Client: The target is the bacterial MmcQ protein: MDKTALFTWLDQRFSTKPEYLFKKHPEYAVFRHLKNKKWYALYMEVYPSVFNIDKQETWPILNVKLNPELIELLRLQPGYYPAYHMNKNYWLSIHLTAITLEELIPLIEESYYLTMEKRKK

The starting binder is a nanobody, numbered sequentially along its chain: EVQLVESGGGLVQPGGSLTLSCAASGFTVSEFIAAWYRQAPGKKRELVAGVMFDGDPVYMDSVKGRFTISRDNAKNSVYLQMNSLRAEDTAVYYCAAFPLIPFHLTYWGQGTLVTVSS

Predicted starting complex, target first:
Amino acid sequence: MDKTALFTWLDQRFSTKPEYLFKKHPEYAVFRHLKNKKWYALYMEVYPSVFNIDKQETWPILNVKLNPELIELLRLQPGYYPAYHMNKNYWLSIHLTAITLEELIPLIEESYYLTMEKRKK
Amino acid sequence: EVQLVESGGGLVQPGGSLTLSCAASGFTVSEFIAAWYRQAPGKKRELVAGVMFDGDPVYMDSVKGRFTISRDNAKNSVYLQMNSLRAEDTAVYYCAAFPLIPFHLTYWGQGTLVTVSS
């Protein structure tokens, strides 16, 4: 999945713009709710060595928040890794080149839902 | 309305086999990621196996080669074939479904007990 296409989709779907909060990593982009300011996604460019994979090029990574049981299941597949920089029980790192937009959209939607302000049900 | 109902648990000797079934109603099983989890006494619930919406199975290392997960879309059901059972496989087994549209509900069955004992 292309970075520009992803950011355009997030803007169209959730009206959220990337926030660049990391001086040492100007390419890292935070996506947060307008109301409660919680992060629902973090875009990074990282060397795969952070996942114990020996490759010389950076990978475009999106961190999303998911149900812990679903994380446990998804990370058994190529393209899904224990979250870099976030709680590995509640966040998942997704290699954007390895999955389709069709596969990615439901995961982002879930992350957005899980991080939104909710009344008790 | 939406239900997952497990069946097929029971008492079996080490080395034996069982087939667990998970019948879905109120939704189409092929539109979900489906999985089996298990919880042994005093332990956390753990993943056993899953089937992705494209039909690809995934397995935890502890069951690889012994268990087979499958989906039957005509019967709206998910199965776990368990072979070469060991005492450490004793647990309550739960079927789960993860809807990806709309995507904030996880559905669980009531569980079915598997006891592996001589």
């Amino acid at each position: 999945m292309d970075k520009t296409a992803l950011f355009t989709w997030l803007d169209q779907r959730f009206s959220t713009k990337p926030e660049y909060l990391f001086k040492k990593h100007p390419e890292y982009a935070v996506f947060r709710h307008l109301k409660n300011k919680k992060w629902y996604a973090l875009y990074m460019e990282v060397y795969p060595s952070v996942f114990n994979i020996d490759k010389q090029e950076t990978w475009p990574i999106l961190n999303v928040k998911l149900n812990p049981e679903l994380i446990e299941l998804l990370r058994l597949q190529p393209g899904y890794y224990p979250a870099y920089h976030m709680n590995k029980n509640y966040w998942l790192s997704i290699h954007l080149t390895a999955i389709t937009l069709e596969e990615l959209i439901p995961l982002i939607e879930e992350s957005y839902y899980l991080t939104m302000e909710k009344r008790k049900k | 309305e939406v239900q997952l109902v497990e069946s097929g648990g029971g008492l079996v000797q080490p080395g034996g086999s069982l087939t667990l079934s998970c019948a879905a109603s109120g939704f189409t099983v092929s539109e979900f990621i489906a999985a089996w989890y298990r919880q042994a006494p005093g332990k956390k619930r753990e993943l056993v196996a899953g089937v992705m919406f494209d039909g690809d199975p995934v397995y935890m290392d502890s069951v690889k080669g012994r268990f087979t997960i499958s989906r039957d879309n005509a019967k709206n059901s998910v199965y776990l074939q368990m072979n070469s059972l060991r005492a450490e496989d004793t647990a309550v087994y739960y079927c789960a479904a993860f809807p990806l549209i709309p995507f904030h509900l996880t559905y669980w069955g009531q569980g079915t007990l598997v006891t592996v004992s001589s």

Consultant: All structures and binding effects here are model predictions, so experiments might show something different.

Client: How does predicted affinity change with the binder substitutions Phe98Leu, Phe103Ile and Leu105Arg?

Consultant: It rises, and this variant becomes the running best. In CDR3, Leu98 keeps the phenylalanine's contacts with target Glu69, Leu70 and Leu73. Ile103 gives up target Pro106, and Arg105 just reaches target Asn67. Binder Thr106 gains a hydrogen bond to target Glu69, while binder Tyr37 loses one. The smaller leucine may seat better against this helix, but the three effects cannot be separated.

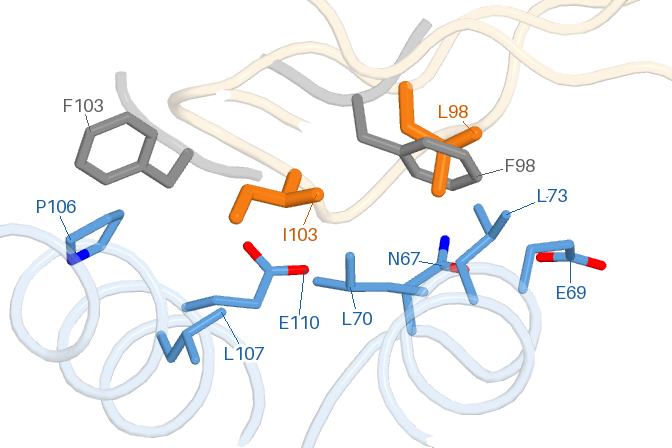
Phe98Leu and Phe103Ile near target Glu69, Leu70, Leu73 and Pro106, with old side chains gray, new ones orange and target residues blue. Each close-up shows one of several predicted models, with close polar atoms joined by dashes; some don't hold up in repeat predictions, and the text doesn't count them.

Client: Is the version with Ile33Thr, Leu100Gly and His104Leu a better binder than the running best?

Consultant: No, it is predicted to be poorer. Binder Leu100 rests on target Pro106, whereas glycine only grazes target Glu110. Binder position 33 stays marginal, and Leu104 retains the histidine's packing against target Glu110 and Tyr113. Removing the nonpolar side chain at 100 is one plausible cost.

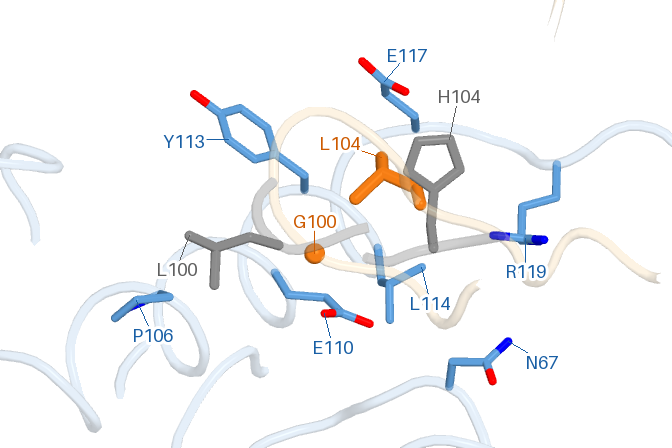
His104Leu and Leu100Gly beside target Pro106, Glu110 and Tyr113.

Client: What is the expected outcome of Pro102Tyr with His104Leu?

Consultant: Probably diminished binding. Neither proline nor tyrosine at binder position 102 finds a steady partner. Leu104 stays on target Tyr113 but trades target Glu110 for Arg119. Leucine has no polar group to offer a glutamate, which may matter here.

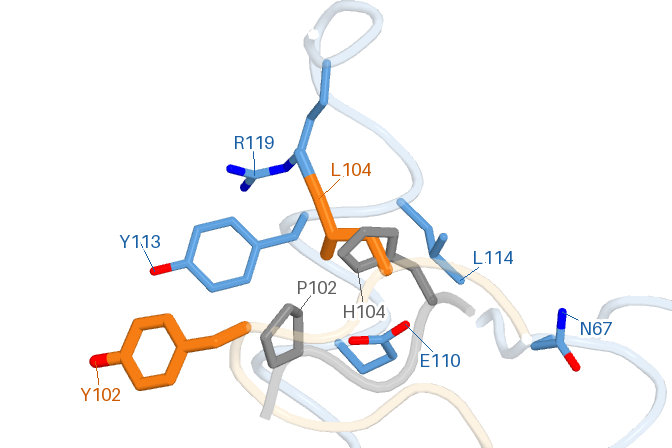
His104Leu and Pro102Tyr with target Glu110, Tyr113 and Arg119.

Client: Is the variant with Asp54Thr and His104Leu better, worse or the same?

Consultant: About the same in predicted binding, so the running best stays. In CDR2, Asp54 sits near target Glu103, another negative charge, and neutral threonine packs against that residue instead. Binder Leu104, however, loses the histidine's contacts. Relief of repulsion may offset that loss.

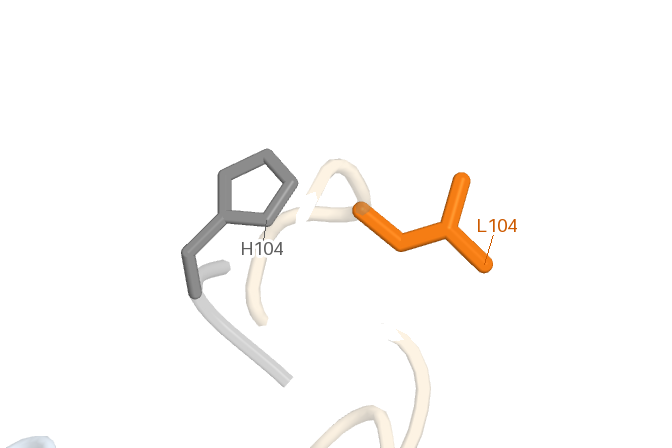
His104Leu, with the old binder laid onto the new pose and no target residue near enough to draw.

Client: Do Met52Leu, Pro102Tyr and His104Leu improve binding?

Consultant: No, they make predicted binding much worse. Met52 in CDR2 spans target Leu73, Leu74 and Gln77, while the shorter, branched leucine reaches only Gln77. Binder Tyr102 now lies against target Tyr113, but Leu104 has no lasting contact. The new aromatic contact apparently cannot make up for losses in both loops.

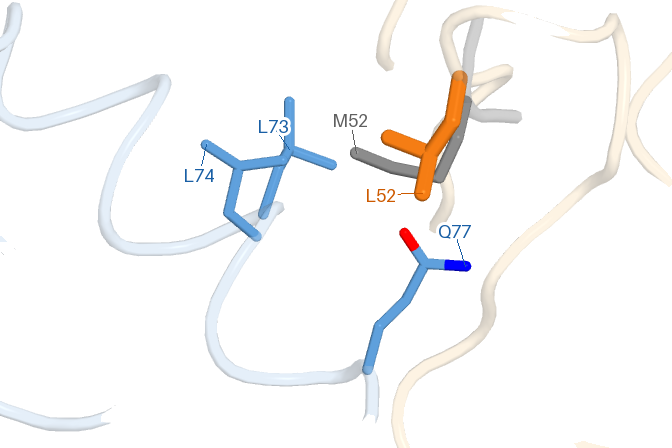
Met52Leu beside target Leu73, Leu74 and Gln77.

Client: Describe the change in predicted affinity from Leu98Met and Ile103Arg.

Consultant: It falls. Binder Met98 keeps target Glu69 and Leu73 but loses Leu70. Arg103 reaches target Tyr113, where the isoleucine has no stable partner. Leucine's branched shape may fit the two target leucines better than a flexible methionine does, though the arginine could also contribute.

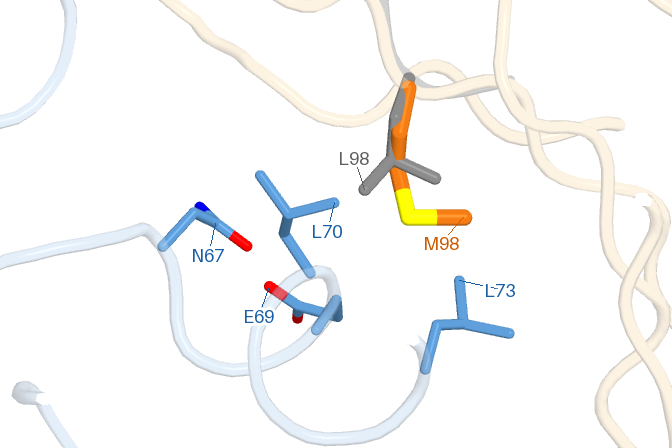
Leu98Met with target Glu69, Leu70 and Leu73.

Client: Do Ile33Trp, Asp54Asn and His104Tyr make a better binder than the running best?

Consultant: No, a poorer one is predicted. In CDR1, Ile33 only brushes the target, while tryptophan covers its Leu70, Leu73, Pro106 and Leu107. Asn54 removes the like charge near target Glu103. Yet binder Tyr104 loses the histidine's contacts, and Thr106 loses its hydrogen bond to target Glu69. Those losses may outweigh the added hydrophobic coverage.

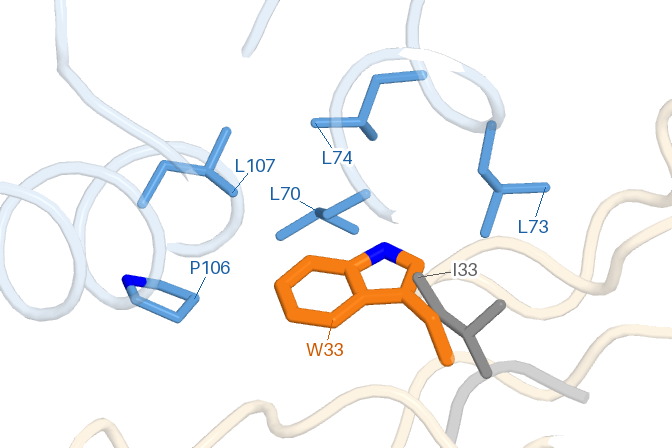
Ile33Trp among target Leu70, Leu73, Pro106 and Leu107.

Client: What should I expect from Met52Leu with Ile101Gly?

Consultant: Improved binding is expected, and both substitutions join the running best. Binder Leu52 again keeps only target Gln77, and Gly101 gives up the isoleucine's contact with target Pro106. The gains lie elsewhere: binder Val58, Pro99 and Leu100 pick up target Leu73, Asn67 and Glu110, respectively. Glycine's flexible backbone may let CDR3 settle more closely, although neither substitution appears alone.

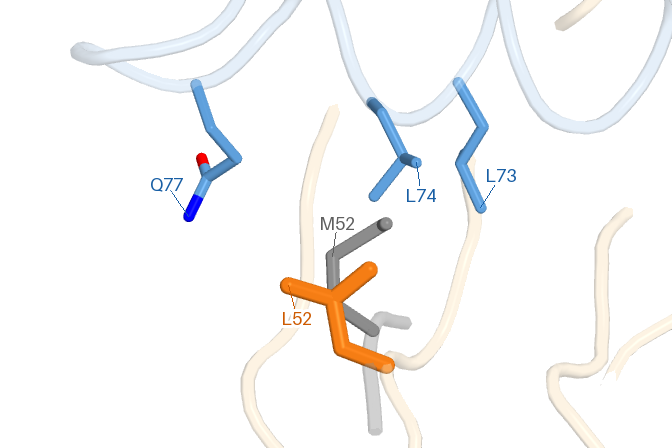
Met52Leu near target Leu73, Leu74 and Gln77.

Client: Is the variant with Val58Tyr and Thr106Leu better, worse or the same?

Consultant: Far worse in the prediction, and the binder sits differently. Its Val58 touches target Leu73, Leu76 and Gln77, but tyrosine keeps only Leu76. Binder Leu106 lies against target Glu69 and Leu70, without the hydroxyl that lets threonine hydrogen-bond to Asn67 and Glu69. Both added bulk and lost polar bonds could explain the shift.

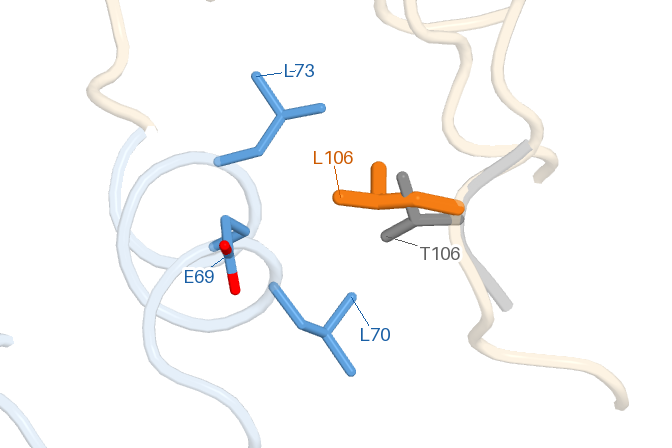
Thr106Leu near target Glu69, Leu70 and Leu73, with the old binder laid onto the new pose.

Client: Does Ile103His with His104Phe improve binding?

Consultant: No, modelled binding is much weaker. In the current running best, His104 hydrogen-bonds to target Glu110 and leans on Tyr113. Phenylalanine preserves the ring contact but cannot make that bond. Binder position 103 stays peripheral, while Leu100 loses target Leu70, Leu107 and Glu110. This suggests that a ring alone is insufficient at 104.

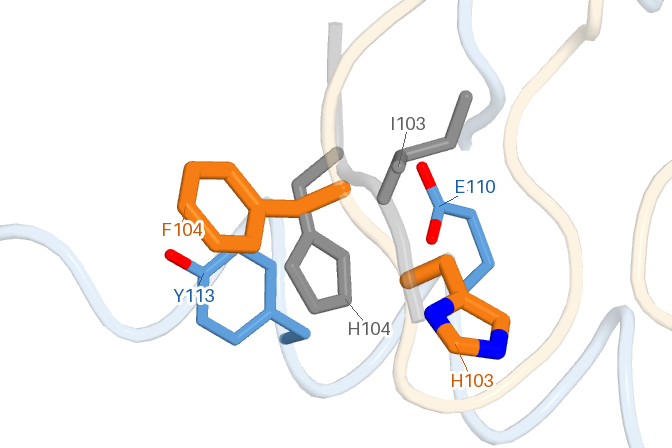
His104Phe and Ile103His beside target Glu110 and Tyr113.

Client: What happens to predicted affinity with Ile103Ala, His104Tyr and Thr106Ser?

Consultant: It falls sharply. None of the new residues holds a steady contact, so the hydrogen bonds from binder His104 to target Glu110 and from binder Thr106 to target Asn67 and Glu69 disappear. Serine retains a hydroxyl, but that seems insufficient when its neighbors also change.

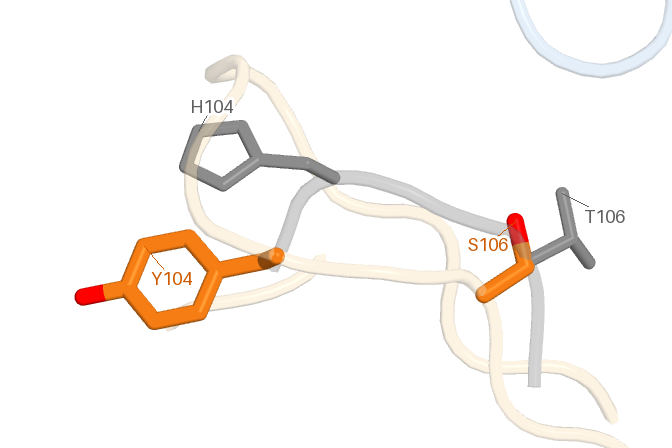
His104Tyr and Thr106Ser, with the old binder laid onto the new pose and no target residue near enough to draw.

Client: Is the version with Val58Ile, Leu98Phe and Ile103Val a better binder?

Consultant: No, it is predicted to be far poorer. Binder Ile58 keeps the valine's partners, and Val103 loses only a faint touch on target Glu110. Restoring Phe98 drops target Leu73, while binder Met60, Pro99 and Leu100 lose target Leu76, Asn67 and Leu107, respectively. The larger side chains at 58 and 98 may hold their neighbors away.

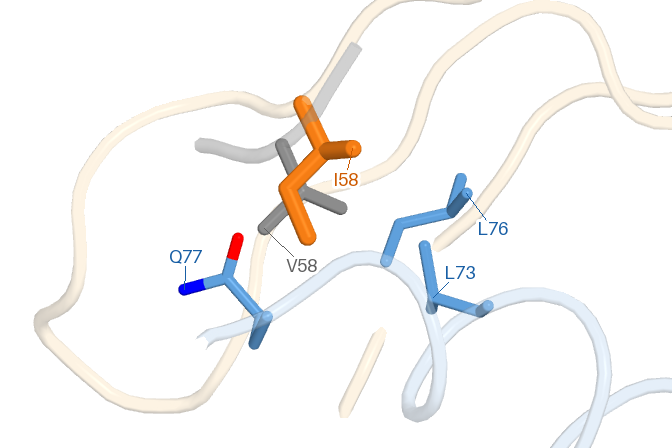
Val58Ile with target Leu73, Leu76 and Gln77.

Client: What is the expected outcome of Ile33Val with Val58Ala?

Consultant: Probably improved binding, and this becomes the running best. Binder Val33 settles on target Leu70, which isoleucine only skims. Ala58 releases target Leu73 but keeps Leu76 and Gln77. Binder Phe53 gains target Leu107, and Pro57 forms a backbone hydrogen bond to target Gln77. Together, the smaller side chains may let CDR2 approach more closely.

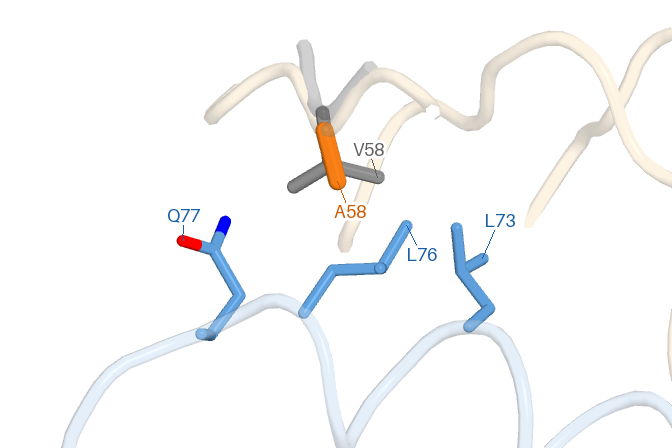
Val58Ala beside target Leu73, Leu76 and Gln77.

Client: Is Asp54His with Leu98Asn better, worse or the same as the running best?

Consultant: Much worse, by prediction. Binder His54 replaces a charge repulsion with packing against target Glu102 and Glu103, though binder Asp56 now nears Glu103. Asn98 exchanges the leucine's hold on target Glu69, Leu70 and Leu73 for glancing contacts. A polar amide probably suits this leucine patch poorly.

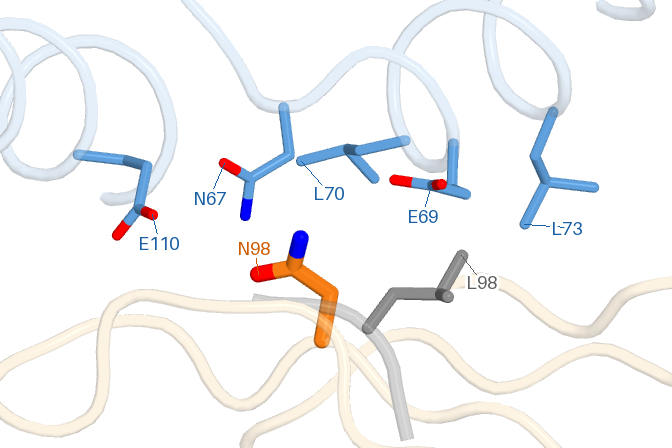
Leu98Asn near target Asn67, Glu69, Leu70 and Leu73.

Client: Do Phe53Ile, Pro99Gln and His104Tyr improve binding?

Consultant: No, computed binding is far worse. Binder Ile53 loses target Leu107, and Gln99 loses target Asn67. Tyr104 lies against target Asn67, Leu70 and Glu110, but lacks the histidine's hydrogen bond and its contact with Tyr113. Each substitution removes an interaction, so all may share the cost.

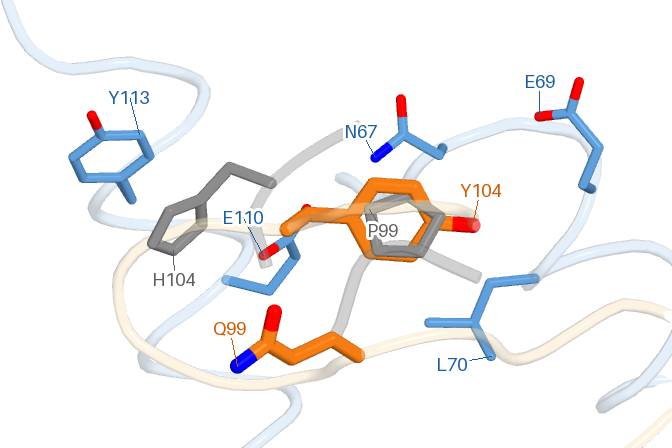
His104Tyr and Pro99Gln with target Asn67, Leu70, Glu110 and Tyr113.

Client: How does predicted affinity respond to Phe53Leu, Leu100Gly and His104Leu?

Consultant: It drops steeply. Binder Leu100 bridges target Leu70, Pro106, Leu107 and Glu110, and glycine leaves only a light touch on Glu110. Leu53 also loses target Leu107, while Leu104 keeps target Tyr113 without the bond to Glu110. Uncovering the nonpolar surface across these helices probably adds to the polar loss.

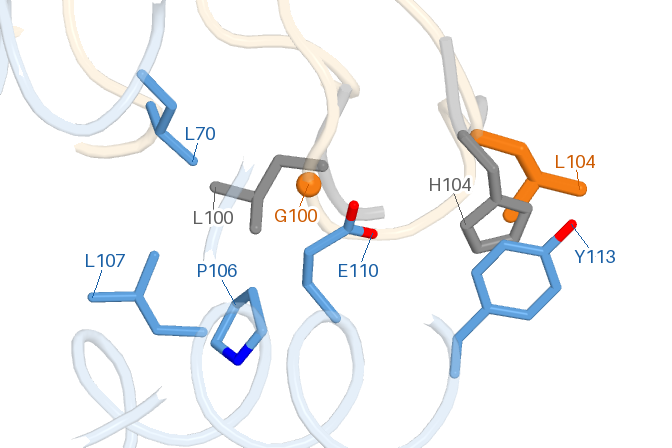
Leu100Gly and His104Leu near target Leu70, Pro106, Leu107, Glu110 and Tyr113.

Client: Does Asp54Thr with Pro99Val give a better binder than the running best?

Consultant: No, a much poorer one is predicted. Binder Thr54 removes a negative charge near target Glu103, but binder Asp56 moves close instead. Val99 loses target Asn67, and neighboring Leu98 loses target Leu73. Since Asp54Thr also appears in a neutral variant, suspicion falls on losing the proline, whose rigid ring may shape CDR3.

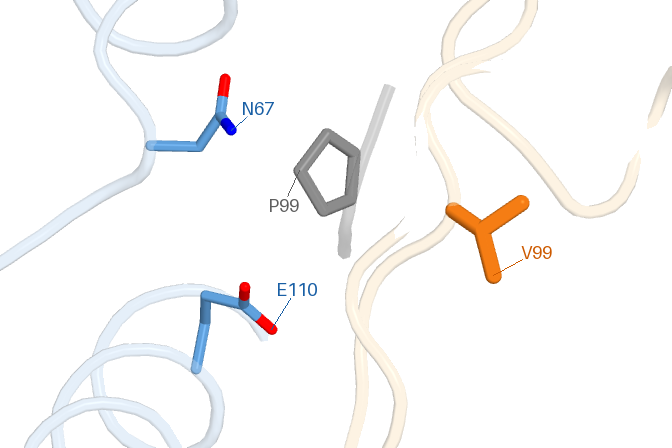
Pro99Val with target Asn67 and Glu110.

Client: What binding outcome is expected from Pro99Gln with His104Tyr?

Consultant: Probably greatly diminished binding, even with binder Phe53 retained. Gln99 again loses target Asn67, and Tyr104 meets target Asn67 and Glu110 without the histidine's hydrogen bond. Binder Gly101 gains a backbone bond to Glu110, but binder Val33, Leu98 and Leu100 each lose a target leucine, suggesting a poorer hydrophobic fit.

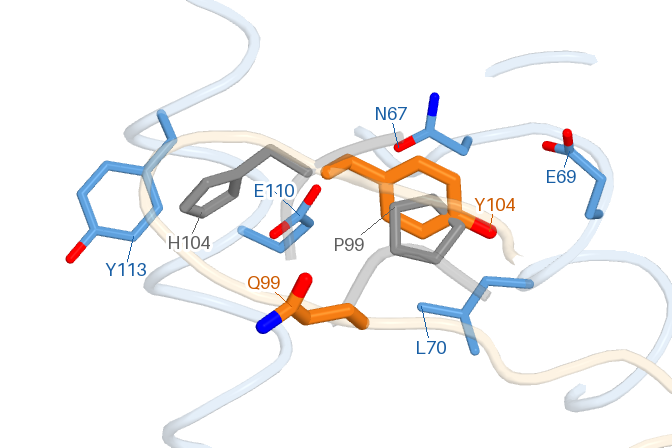
His104Tyr and Pro99Gln beside target Asn67, Glu110 and Tyr113.

Client: Is the variant with Ile103Ala and His104Tyr better, worse or the same?

Consultant: Far worse in predicted binding. Binder position 103 only grazes target Glu110 with either side chain. Tyr104 keeps target Tyr113 but loses the hydrogen bond to Glu110. That points toward the histidine's compact polar ring, although alanine could also alter the loop.

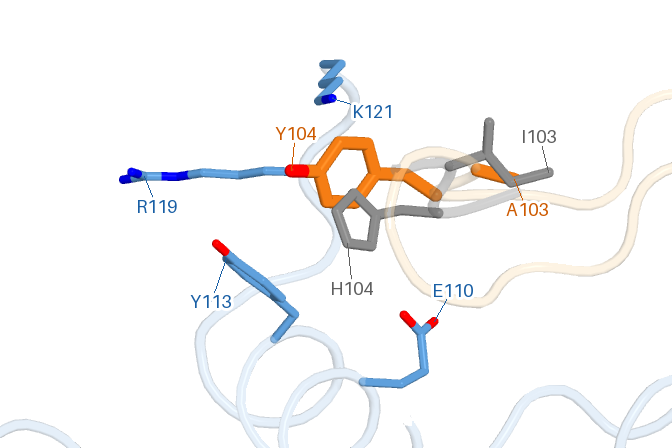
His104Tyr and Ile103Ala near target Glu110 and Tyr113.

Client: Which design is best overall?

Consultant: The one carrying Ile33Val, Met52Leu, Val58Ala, Phe98Leu, Ile101Gly, Phe103Ile and Leu105Arg. It is predicted to bind far better than the start, with a confidently modelled interface. Its sequence is: EVQLVESGGGLVQPGGSLTLSCAASGFTVSEFVAAWYRQAPGKKRELVAGVLFDGDPAYMDSVKGRFTISRDNAKNSVYLQMNSLRAEDTAVYYCAALPLGPIHRTYWGQGTLVTVSS

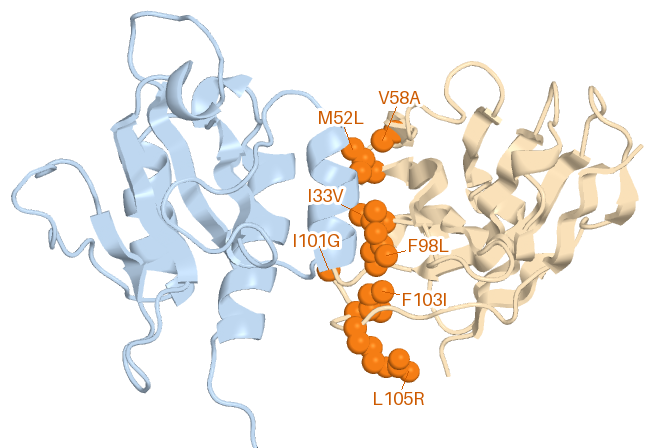
The whole final complex, with the target pale blue, the binder pale orange and side chains that differ from the start as orange spheres.

Client: What does this target want from a binder?

Consultant: The predictions favor closely fitting nonpolar side chains over the target's helical leucines. Binder Leu98 covers target Leu70 and Leu73, binder Leu100 bridges target Leu70, Pro106 and Leu107, and binder Phe53 adds a ring against Leu107. Framework Tyr37, Leu47 and Met60 line the target helix from Glu69 to Leu76. Modest size is favored at binder Val33, Ala58 and Gly101, alongside Leu52, though these gains come in combinations.

For the polar contacts, the predictions favor keeping binder His104 against target Glu110 and Tyr113, binder Pro99 against target Asn67, and the backbone bond from binder Pro57 to target Gln77. Binder Thr106 also seems worth keeping. They disfavor variants with a polar residue at binder position 98, glycine at 100, or extra bulk at 33, 58 or 98. Every variant replacing His104 fares worse, except one that also removes the charge at Asp54 and only breaks even.